# Side-chain substitutions in a minibinder against a Tol-Pal-associated thioesterase

An arginine on a β-strand is the most distinctive residue of this target site, offering a binder backbone hydrogen bonds, a long side chain to lean against and a positive charge. The target is the Tol-Pal system-associated acyl-CoA thioesterase from Alphaproteobacteria, and the binder is an 80-residue miniprotein.

Target sequence: MTSPPHVFPVTVYYEDTDMGGIVYHANYLKYIERARSAWVRDMGIDQNVLRDTEGLIFAVRRVEADYLGPARLDDALTVETSTLALTGARLVMAQKVLRGADVIFTAQVTVACLTLAGRPVKLPARLRTAL

Starting binder: GEVLKEIEIEGFSVRIEKDEANSNNAEASLLFRNKDGRLVRDVRFLYLPEDFDGESFIDEKIVEAMLEEAVETAKELAAQ

In silico complex, binder last:
Amino acid sequence: MTSPPHVFPVTVYYEDTDMGGIVYHANYLKYIERARSAWVRDMGIDQNVLRDTEGLIFAVRRVEADYLGPARLDDALTVETSTLALTGARLVMAQKVLRGADVIFTAQVTVACLTLAGRPVKLPARLRTAL
Amino acid sequence: GEVLKEIEIEGFSVRIEKDEANSNNAEASLLFRNKDGRLVRDVRFLYLPEDFDGESFIDEKIVEAMLEEAVETAKELAAQ
Repeated sequence: MTSPPHVFPVTVYYEDTDMGGIVYHANYLKYIERARSAWVRDMGIDQNVLRDTEGLIFAVRRVEADYLGPARLDDALTVETSTLALTGARLVMAQKVLRGADVIFTAQVTVACLTLAGRPVKLPARLRTAL
Repeated sequence: GEVLKEIEIEGFSVRIEKDEANSNNAEASLLFRNKDGRLVRDVRFLYLPEDFDGESFIDEKIVEAMLEEAVETAKELAAQ
């Protein structure tokens, strides 16, 4: 039995679109980043506190994204986020962007935990417990 | 980002770009476009210093690694 995905709403604004009136591809990566940030916050993990007290940040090590369909100004989108795999050092998330029932973008995102100097360390135990 | 290479593989136009990175990291992207020029897949990496065993050849090793992955990914896309 898997947990239900985290759900994060996004409205497409004009600034997100190109001359053709569809969302410029890079903005999907911004949408899913906001969703990941919201998910971490909903777990009770304050990333500012993590950085300031432990010297640790989360970093995206790898993104594999598929662009499946367009979105346009004023579309109401939903980002769904779920855990695909978890080790001591890596979290792999499955994310998708839906317009209604249509999946228009998918991604697999691998996250690592780094020191401020850029050195990888184990994921915080709190994150592992919350997942 | 800076275009390091652009090639065609399995009917896809594949572009390797270097994104901005700090002195300890390298960020790179593979961008796959179909024959109509539409972006259908990308793969983005953050390479860490330990991935290069302390060597200073980040750009060459990034391109080499990205080319290997580009071939495999293009084959996967073509099979879909």

All structures and binding outcomes here are computed, and none has been tested by experiment.

In the starting design, the binder's fourth strand pairs with the backbone of target Arg61, Val63, Ala65 and Tyr67. Binder Arg41, Asp51 and Glu69 form salt bridges with target Asp66, Arg61 and Arg62, respectively. Every substitution is made in the binder, and each variant is built on and compared with the best design so far.

## 1. Asn24Ile

Predicted affinity for the Asn24Ile variant goes down sharply. Binder Asn24 lies in a loop and only grazes target Ala117, yet with isoleucine the complex cannot be modelled reliably. So marginal a contact does not explain the loss, though the loop itself may need a polar residue. The starting design is kept.

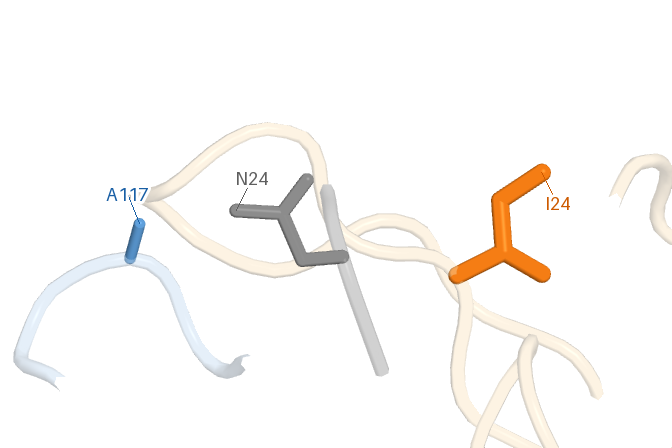
Asn24Ile is overlaid on the earlier pose, with the old side chain in gray, the new one in orange and target Ala117 in blue. These views use one predicted model apiece and draw its polar contacts as dashes; a bond that most other predictions lack is treated as absent in the text.

## 2. Arg41Leu

Carrying Arg41Leu, the binder is expected to attach far less firmly. Arg41, on the binder's fourth strand, lies against target Asp66 and forms a salt bridge with it. Leucine is shorter and uncharged, and the variant has no dependable bound position, which suggests that the charge pair helps hold the strands together. Arg41 stays.

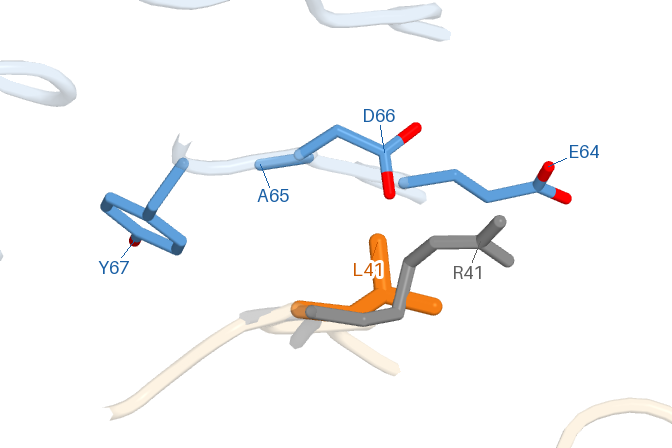
Arg41Leu is overlaid on the earlier pose beside target Glu64, Ala65, Asp66 and Tyr67.

## 3. Glu69Phe

Glu69Phe is predicted to impair binding severely. From the binder's first helix, Glu69 forms a salt bridge with target Arg62, although it also sits near the like charge of target Glu64. With phenylalanine, no convincing complex emerges. The attraction probably outweighs the repulsion, and the glutamate is retained.

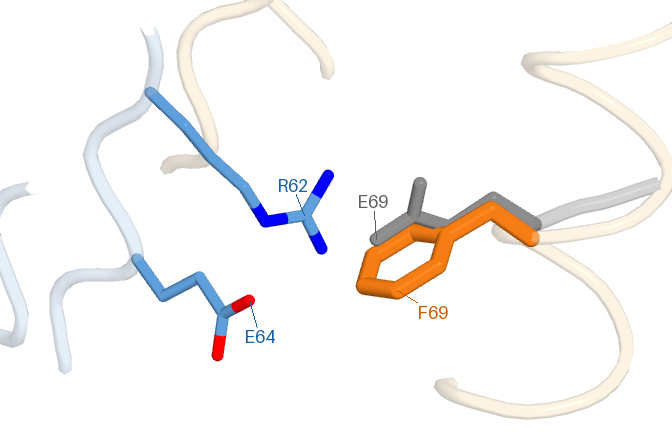
Glu69Phe is superimposed on the earlier pose near target Arg62 and Glu64.

## 4. Leu39Ile

The Leu39Ile variant's computed affinity increases. In the loop just before the binder's fourth strand, either side chain rests against target His25 and Tyr67. Elsewhere, binder Leu31 gains contact with target His25, while binder Leu48 leaves target Leu114. Isoleucine branches closer to the backbone, which may let the nonpolar surface fit better around the two rings. This variant becomes the best design so far.

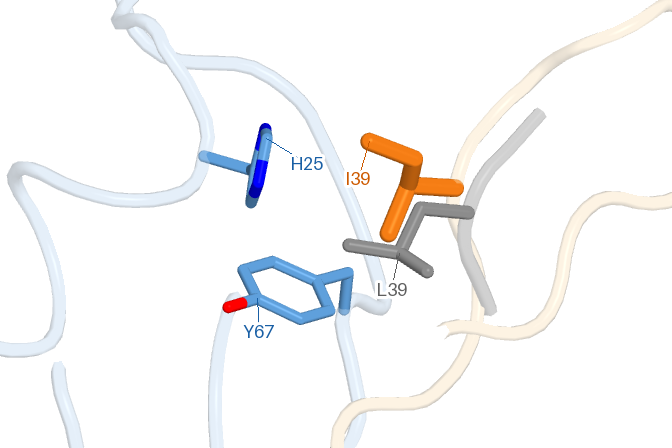
Leu39Ile is shown with target His25 and Tyr67.

## 5. Phe45Leu

Predicted affinity for the Phe45Leu variant goes up. On the binder's fourth strand, phenylalanine and leucine both lie against target Arg62, so the contacts alone do not explain the gain. A smaller nonpolar side chain may sit more easily beside this arginine, which also pairs with binder Glu69. The substitution is carried forward with Leu39Ile.

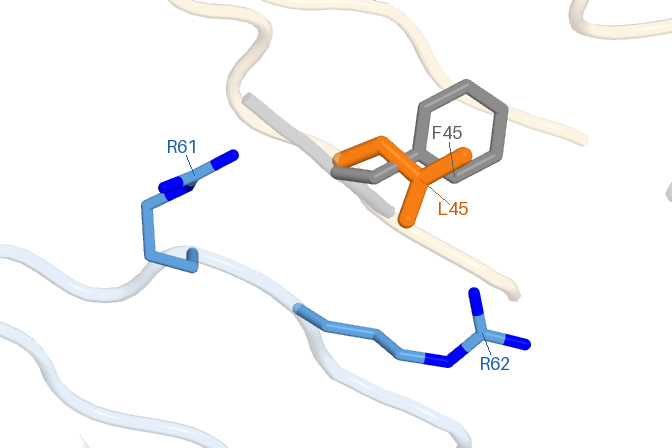
Phe45Leu is shown with target Arg61 and Arg62.

## 6. Leu46Phe

Carrying Leu46Phe, the binder is expected to attach less firmly. Binder Leu46, on the fourth strand, touches target Arg61 and hydrogen-bonds to it through the backbone. Phenylalanine preserves these interactions and also reaches target Val60, a contact that leucine makes in the starting design but lacks at this stage. The ring may be too bulky for the space, and Leu46 stays.

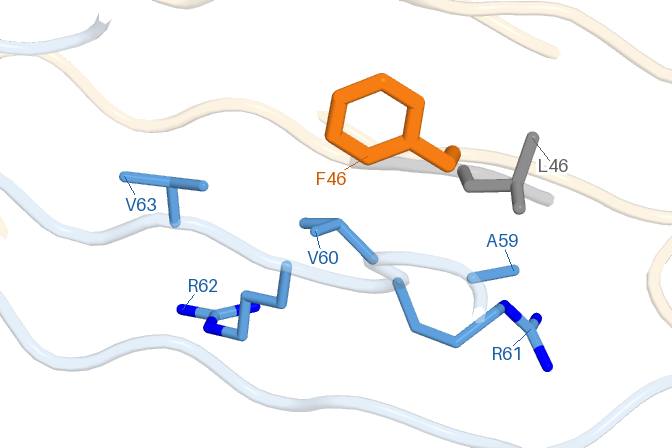
Leu46Phe appears beside target Ala59, Val60, Arg61, Arg62 and Val63.

## 7. Leu46Ile

Leu46Ile is predicted to impair binding greatly. Isoleucine also keeps the interactions with target Arg61 and adds target Val60, so no lost contact accounts for the result. Since both an isomer and a larger ring fare worse, the position seems to depend on leucine's particular shape. The substitution is dropped.

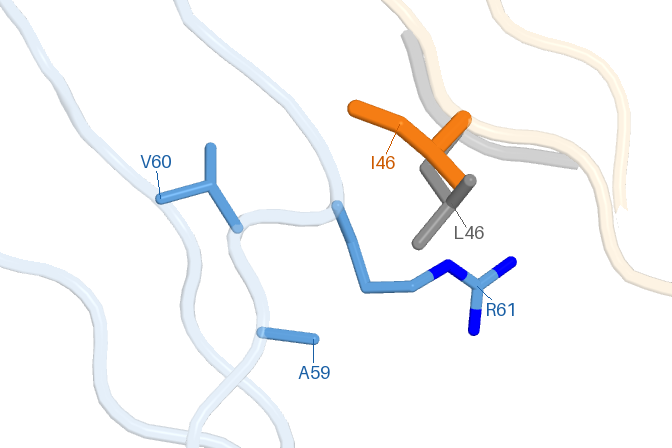
Leu46Ile appears beside target Ala59, Val60 and Arg61.

## 8. Leu48Tyr

The Leu48Tyr variant's modelled affinity decreases steeply. Binder Leu48, in the loop after the fourth strand, nestles against target Arg61 and Pro120. Tyrosine keeps both and extends to target Leu114, so the contacts give no clear cause. Its rigid ring and hydroxyl may be hard to accommodate here. Leucine is kept.

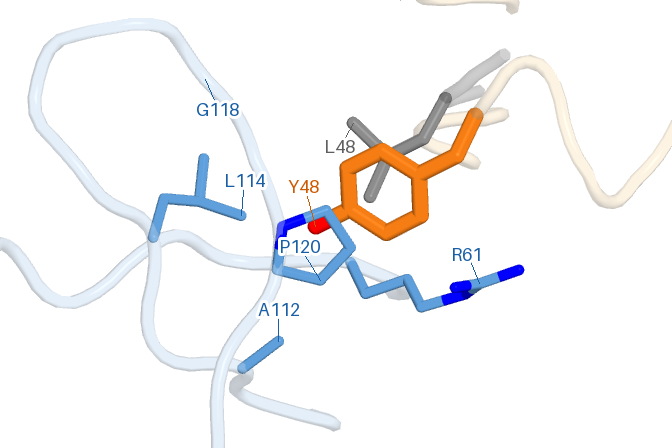
Leu48Tyr is shown among target Arg61, Ala112, Leu114, Gly118 and Pro120.

## 9. Glu50Leu

Predicted affinity for the Glu50Leu variant falls a long way. In the best design so far, the binder's loop residue Glu50 only skims target Arg61, Arg90 and Pro120. With leucine, the binder's placement becomes uncertain. A negative charge near these arginines may help even without a steady salt bridge. Glu50 remains.

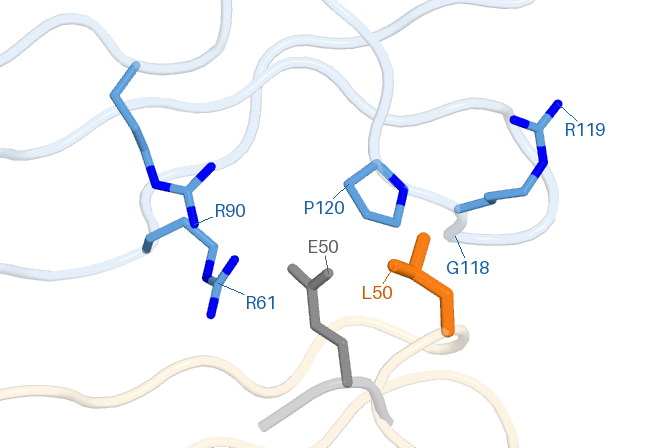
Glu50Leu is overlaid on the earlier pose with target Arg61, Arg90, Gly118, Arg119 and Pro120.

## 10. Asp51Asn

Carrying Asp51Asn, the binder is expected to hold the target much less firmly. Binder Asp51 forms a salt bridge from its loop to target Arg61, whereas asparagine makes no lasting contact. Binder Leu46 and Leu48 gain contacts with target Val60 and Leu114, respectively, but these do not compensate. Because asparagine is nearly the same size as aspartate, the lost charge is the likely cause. Asp51 is retained.

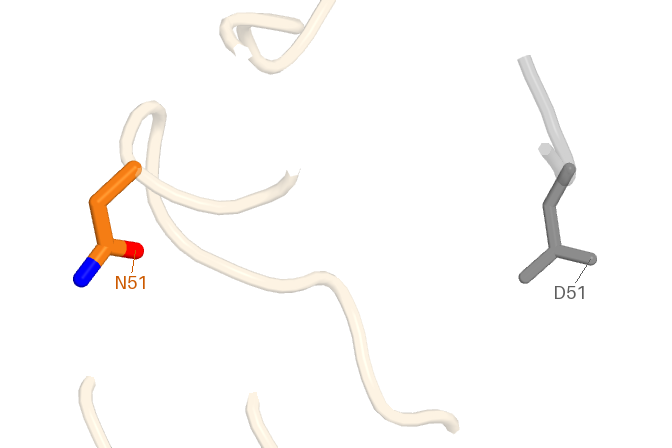
Asp51Asn is shown with the old binder overlaid on the new pose and no target residue near enough to draw.

## 11. Arg44Glu

Arg44Glu is predicted to weaken binding drastically. Binder Arg44, on the fourth strand, pairs with the backbone of target Val63 and lays its side chain against target Leu29. Glutamate could in principle keep the backbone pairing, yet no reliable complex is obtained. Its shorter reach or reversed charge may be responsible, and it is not adopted.

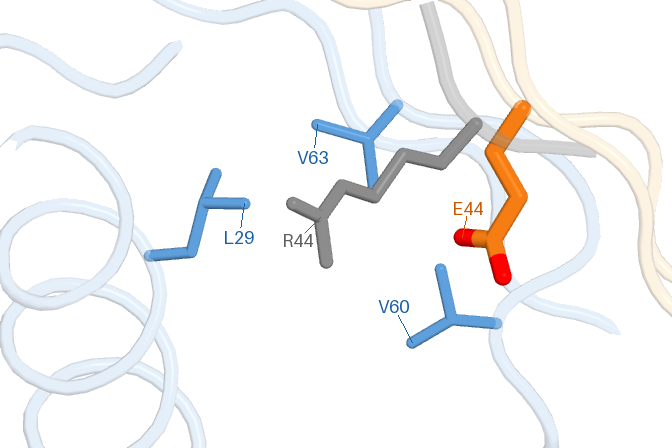
Arg44Glu is superimposed on the earlier pose near target Leu29, Val60 and Val63.

## 12. Asn24Gln

The Asn24Gln variant's computed affinity is roughly maintained. Like asparagine, glutamine only brushes target Ala117. Set beside the isoleucine result, this suggests that the binder's loop accepts a polar amide of either length more readily than a branched nonpolar group. With no clear gain, Asn24 stays.

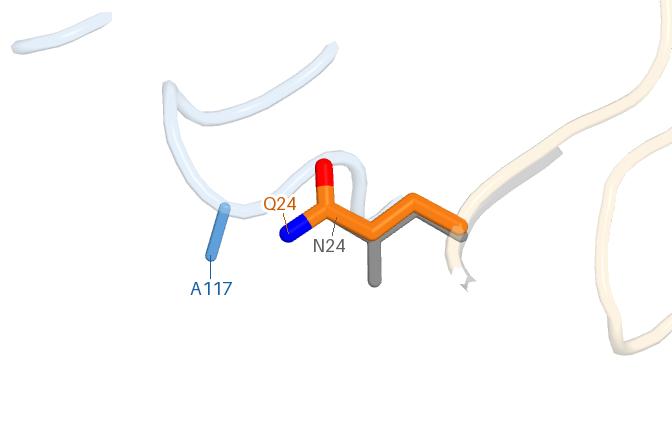
Asn24Gln is shown with target Ala117.

## 13. Glu50Tyr

Predicted affinity for the Glu50Tyr variant goes down. Tyrosine settles on target Pro120, which glutamate only skims. Meanwhile, binder Leu48 trades target Pro120 for Leu114, and binder Asp42 loses its hydrogen bond to target Tyr67. The ring may compete with its neighbour, and like leucine at this position it removes a negative charge. The substitution is set aside.

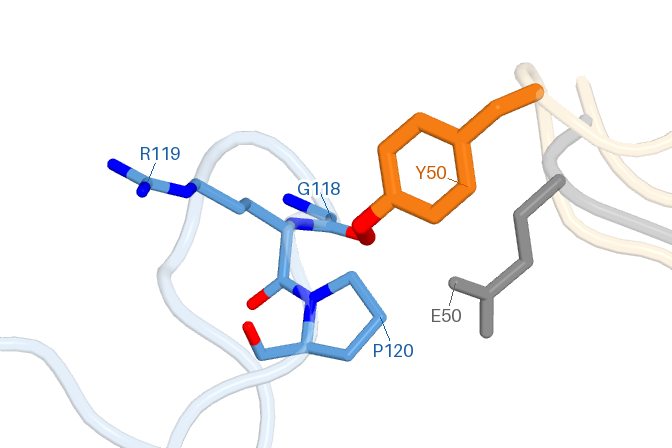
Glu50Tyr is shown near target Gly118, Arg119 and Pro120, with the old binder overlaid on the new pose.

## 14. Leu48Ser

Carrying Leu48Ser, the binder is expected to attach far more weakly. Small, polar serine offers little to replace leucine's packing against target Arg61 and Pro120, and the variant finds no well-defined place on the target. Together with the tyrosine result, this points to a need for a medium-sized nonpolar side chain. Leu48 is kept.

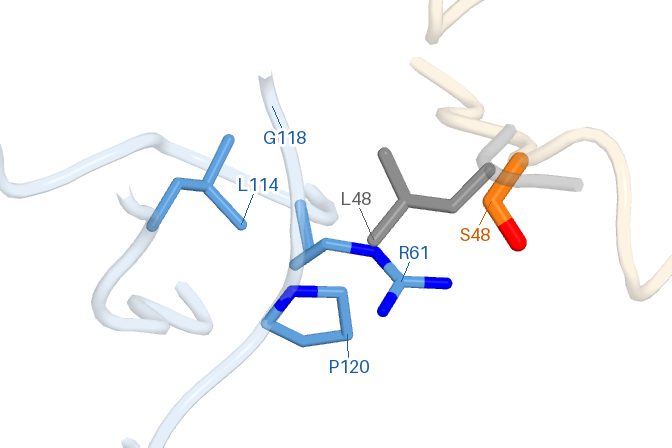
Leu48Ser is overlaid on the earlier pose with target Arg61, Leu114, Gly118 and Pro120.

## 15. Arg44Trp

Arg44Trp is predicted to impair binding severely. Tryptophan has ample nonpolar surface to offer target Leu29, which arginine touches, but the variant yields no trustworthy bound structure. As glutamate also fares badly, the position may favor a long, flexible, positively charged side chain. Binder Arg44 remains.

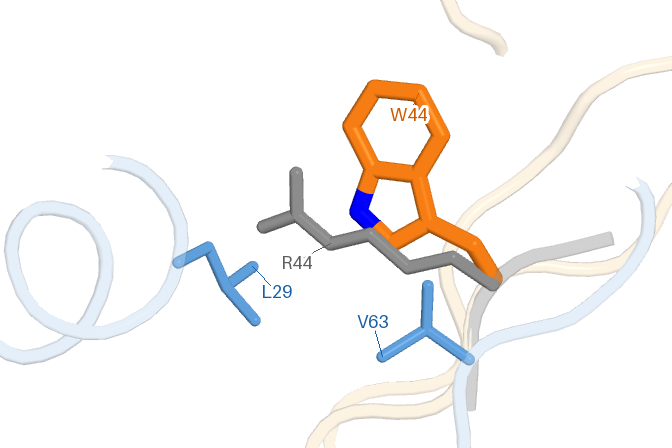
Arg44Trp is superimposed on the earlier pose beside target Leu29 and Val63.

## 16. Glu69Ser

The Glu69Ser variant's modelled affinity decreases greatly. Serine makes no persistent contact with the target, so both the salt bridge to target Arg62 and the like-charge approach to target Glu64 disappear. A small polar residue and a large aromatic one both do poorly here, strengthening the inference that the salt bridge matters. Binder Glu69 stays.

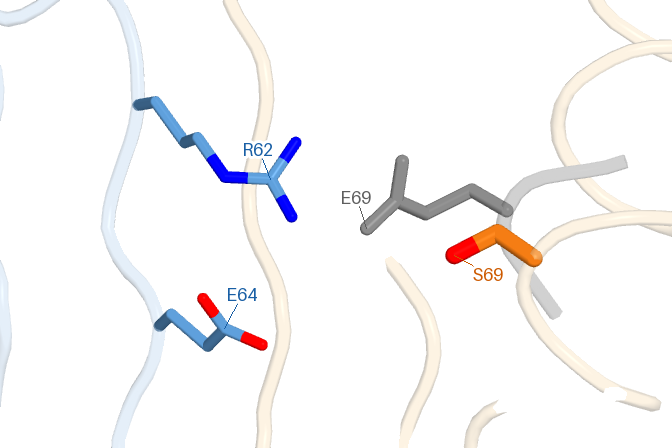
Glu69Ser is shown with target Arg62 and Glu64.

## 17. Asp42Val

Predicted affinity for the Asp42Val variant goes up. On the binder's fourth strand, valine keeps the backbone pairing with target Ala65 and the packing against target Tyr67, but gives up aspartate's hydrogen bond to that tyrosine. Binder Leu46 regains target Val60, and binder Arg44 leaves target Leu29. Valine favors strands and is easier to shield from water than a carboxylate, which may outweigh the lost bond. This variant is now the best design so far.

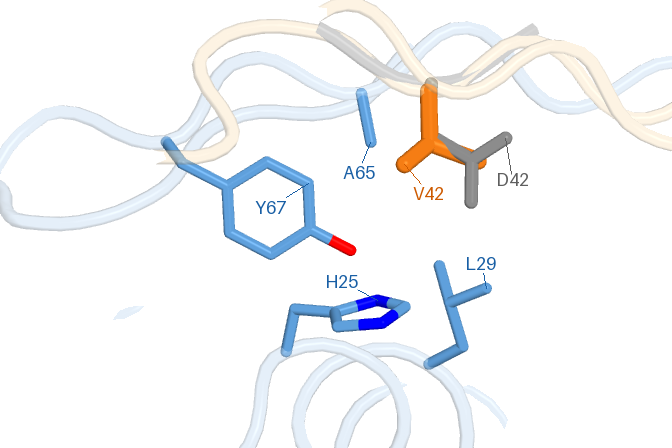
Asp42Val appears among target His25, Leu29, Ala65 and Tyr67.

## 18. Val42Ala

Carrying Val42Ala, the binder is expected to attach less firmly. Alanine still pairs with target Ala65 and touches target Tyr67, so its partners are unchanged. A lone methyl group presumably covers less of the ring, and alanine is less inclined to form strands. Val42 is retained.

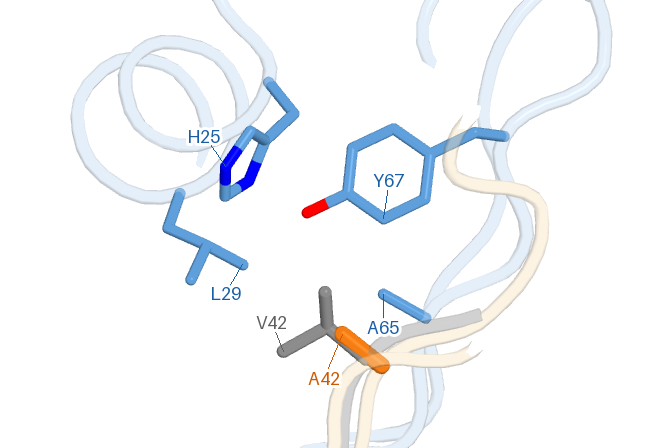
Val42Ala appears among target His25, Leu29, Ala65 and Tyr67.

## 19. Glu50Asp

Glu50Asp is predicted to make little difference to binding. In the best design so far, binder Glu50 rests on target Pro120, while the shorter aspartate has no stable contact. Given the losses with leucine and tyrosine, negative charge or high polarity probably matters more here than direct packing. The substitution is not carried forward.

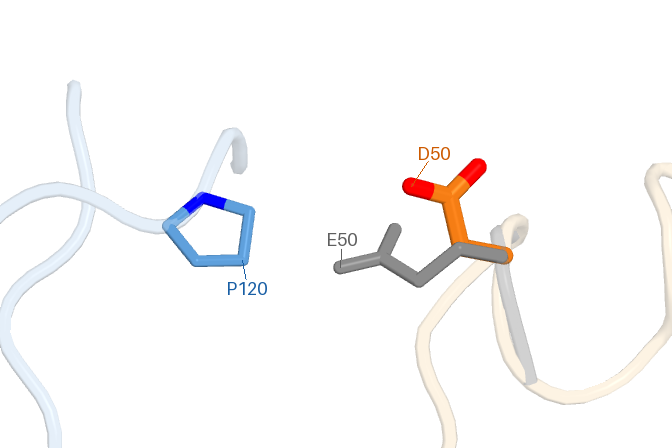
Glu50Asp is shown with target Pro120.

## The best design and what the target favors

The best design overall combines Leu39Ile, Asp42Val and Phe45Leu. Its interface is modelled with confidence, and its predicted binding is far better than that of the starting design.

Final binder: GEVLKEIEIEGFSVRIEKDEANSNNAEASLLFRNKDGRIVRVVRLLYLPEDFDGESFIDEKIVEAMLEEAVETAKELAAQ

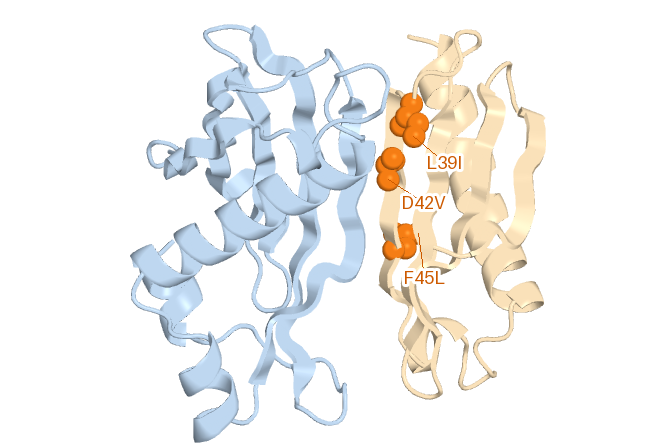
The final complex shows the target in pale blue and the binder in pale orange, with side chains that differ from the start as orange spheres.

The predictions favor a binder strand that pairs with the target from Arg61 to Tyr67, here through the backbone of binder Val40, Val42, Arg44 and Leu46. Around it, medium-sized aliphatic side chains do best. Binder Ile39 covers target His25 and Tyr67, helped by binder Leu31 and Val42. Binder Leu45 meets target Arg62, Leu46 meets target Val60 and Arg61, and Leu48 meets target Arg61 and Pro120.

The predictions also favor complementary charges: binder Arg41 against target Glu64 and Asp66, binder Asp51 against target Arg61, and binder Glu69 against target Arg62. Arginine at binder position 44, an acidic residue at 50 and a polar amide at 24 are preferred too, although direct contacts explain these less well.

The changes to avoid in the binder, by these predictions, are removing those charges, placing aromatic rings at 45, 46 or 48, using isoleucine at 24 or 46, and shrinking the side chains at 42 or 48. On this target, an added contact appears to be worth less than a well-matched shape and charge.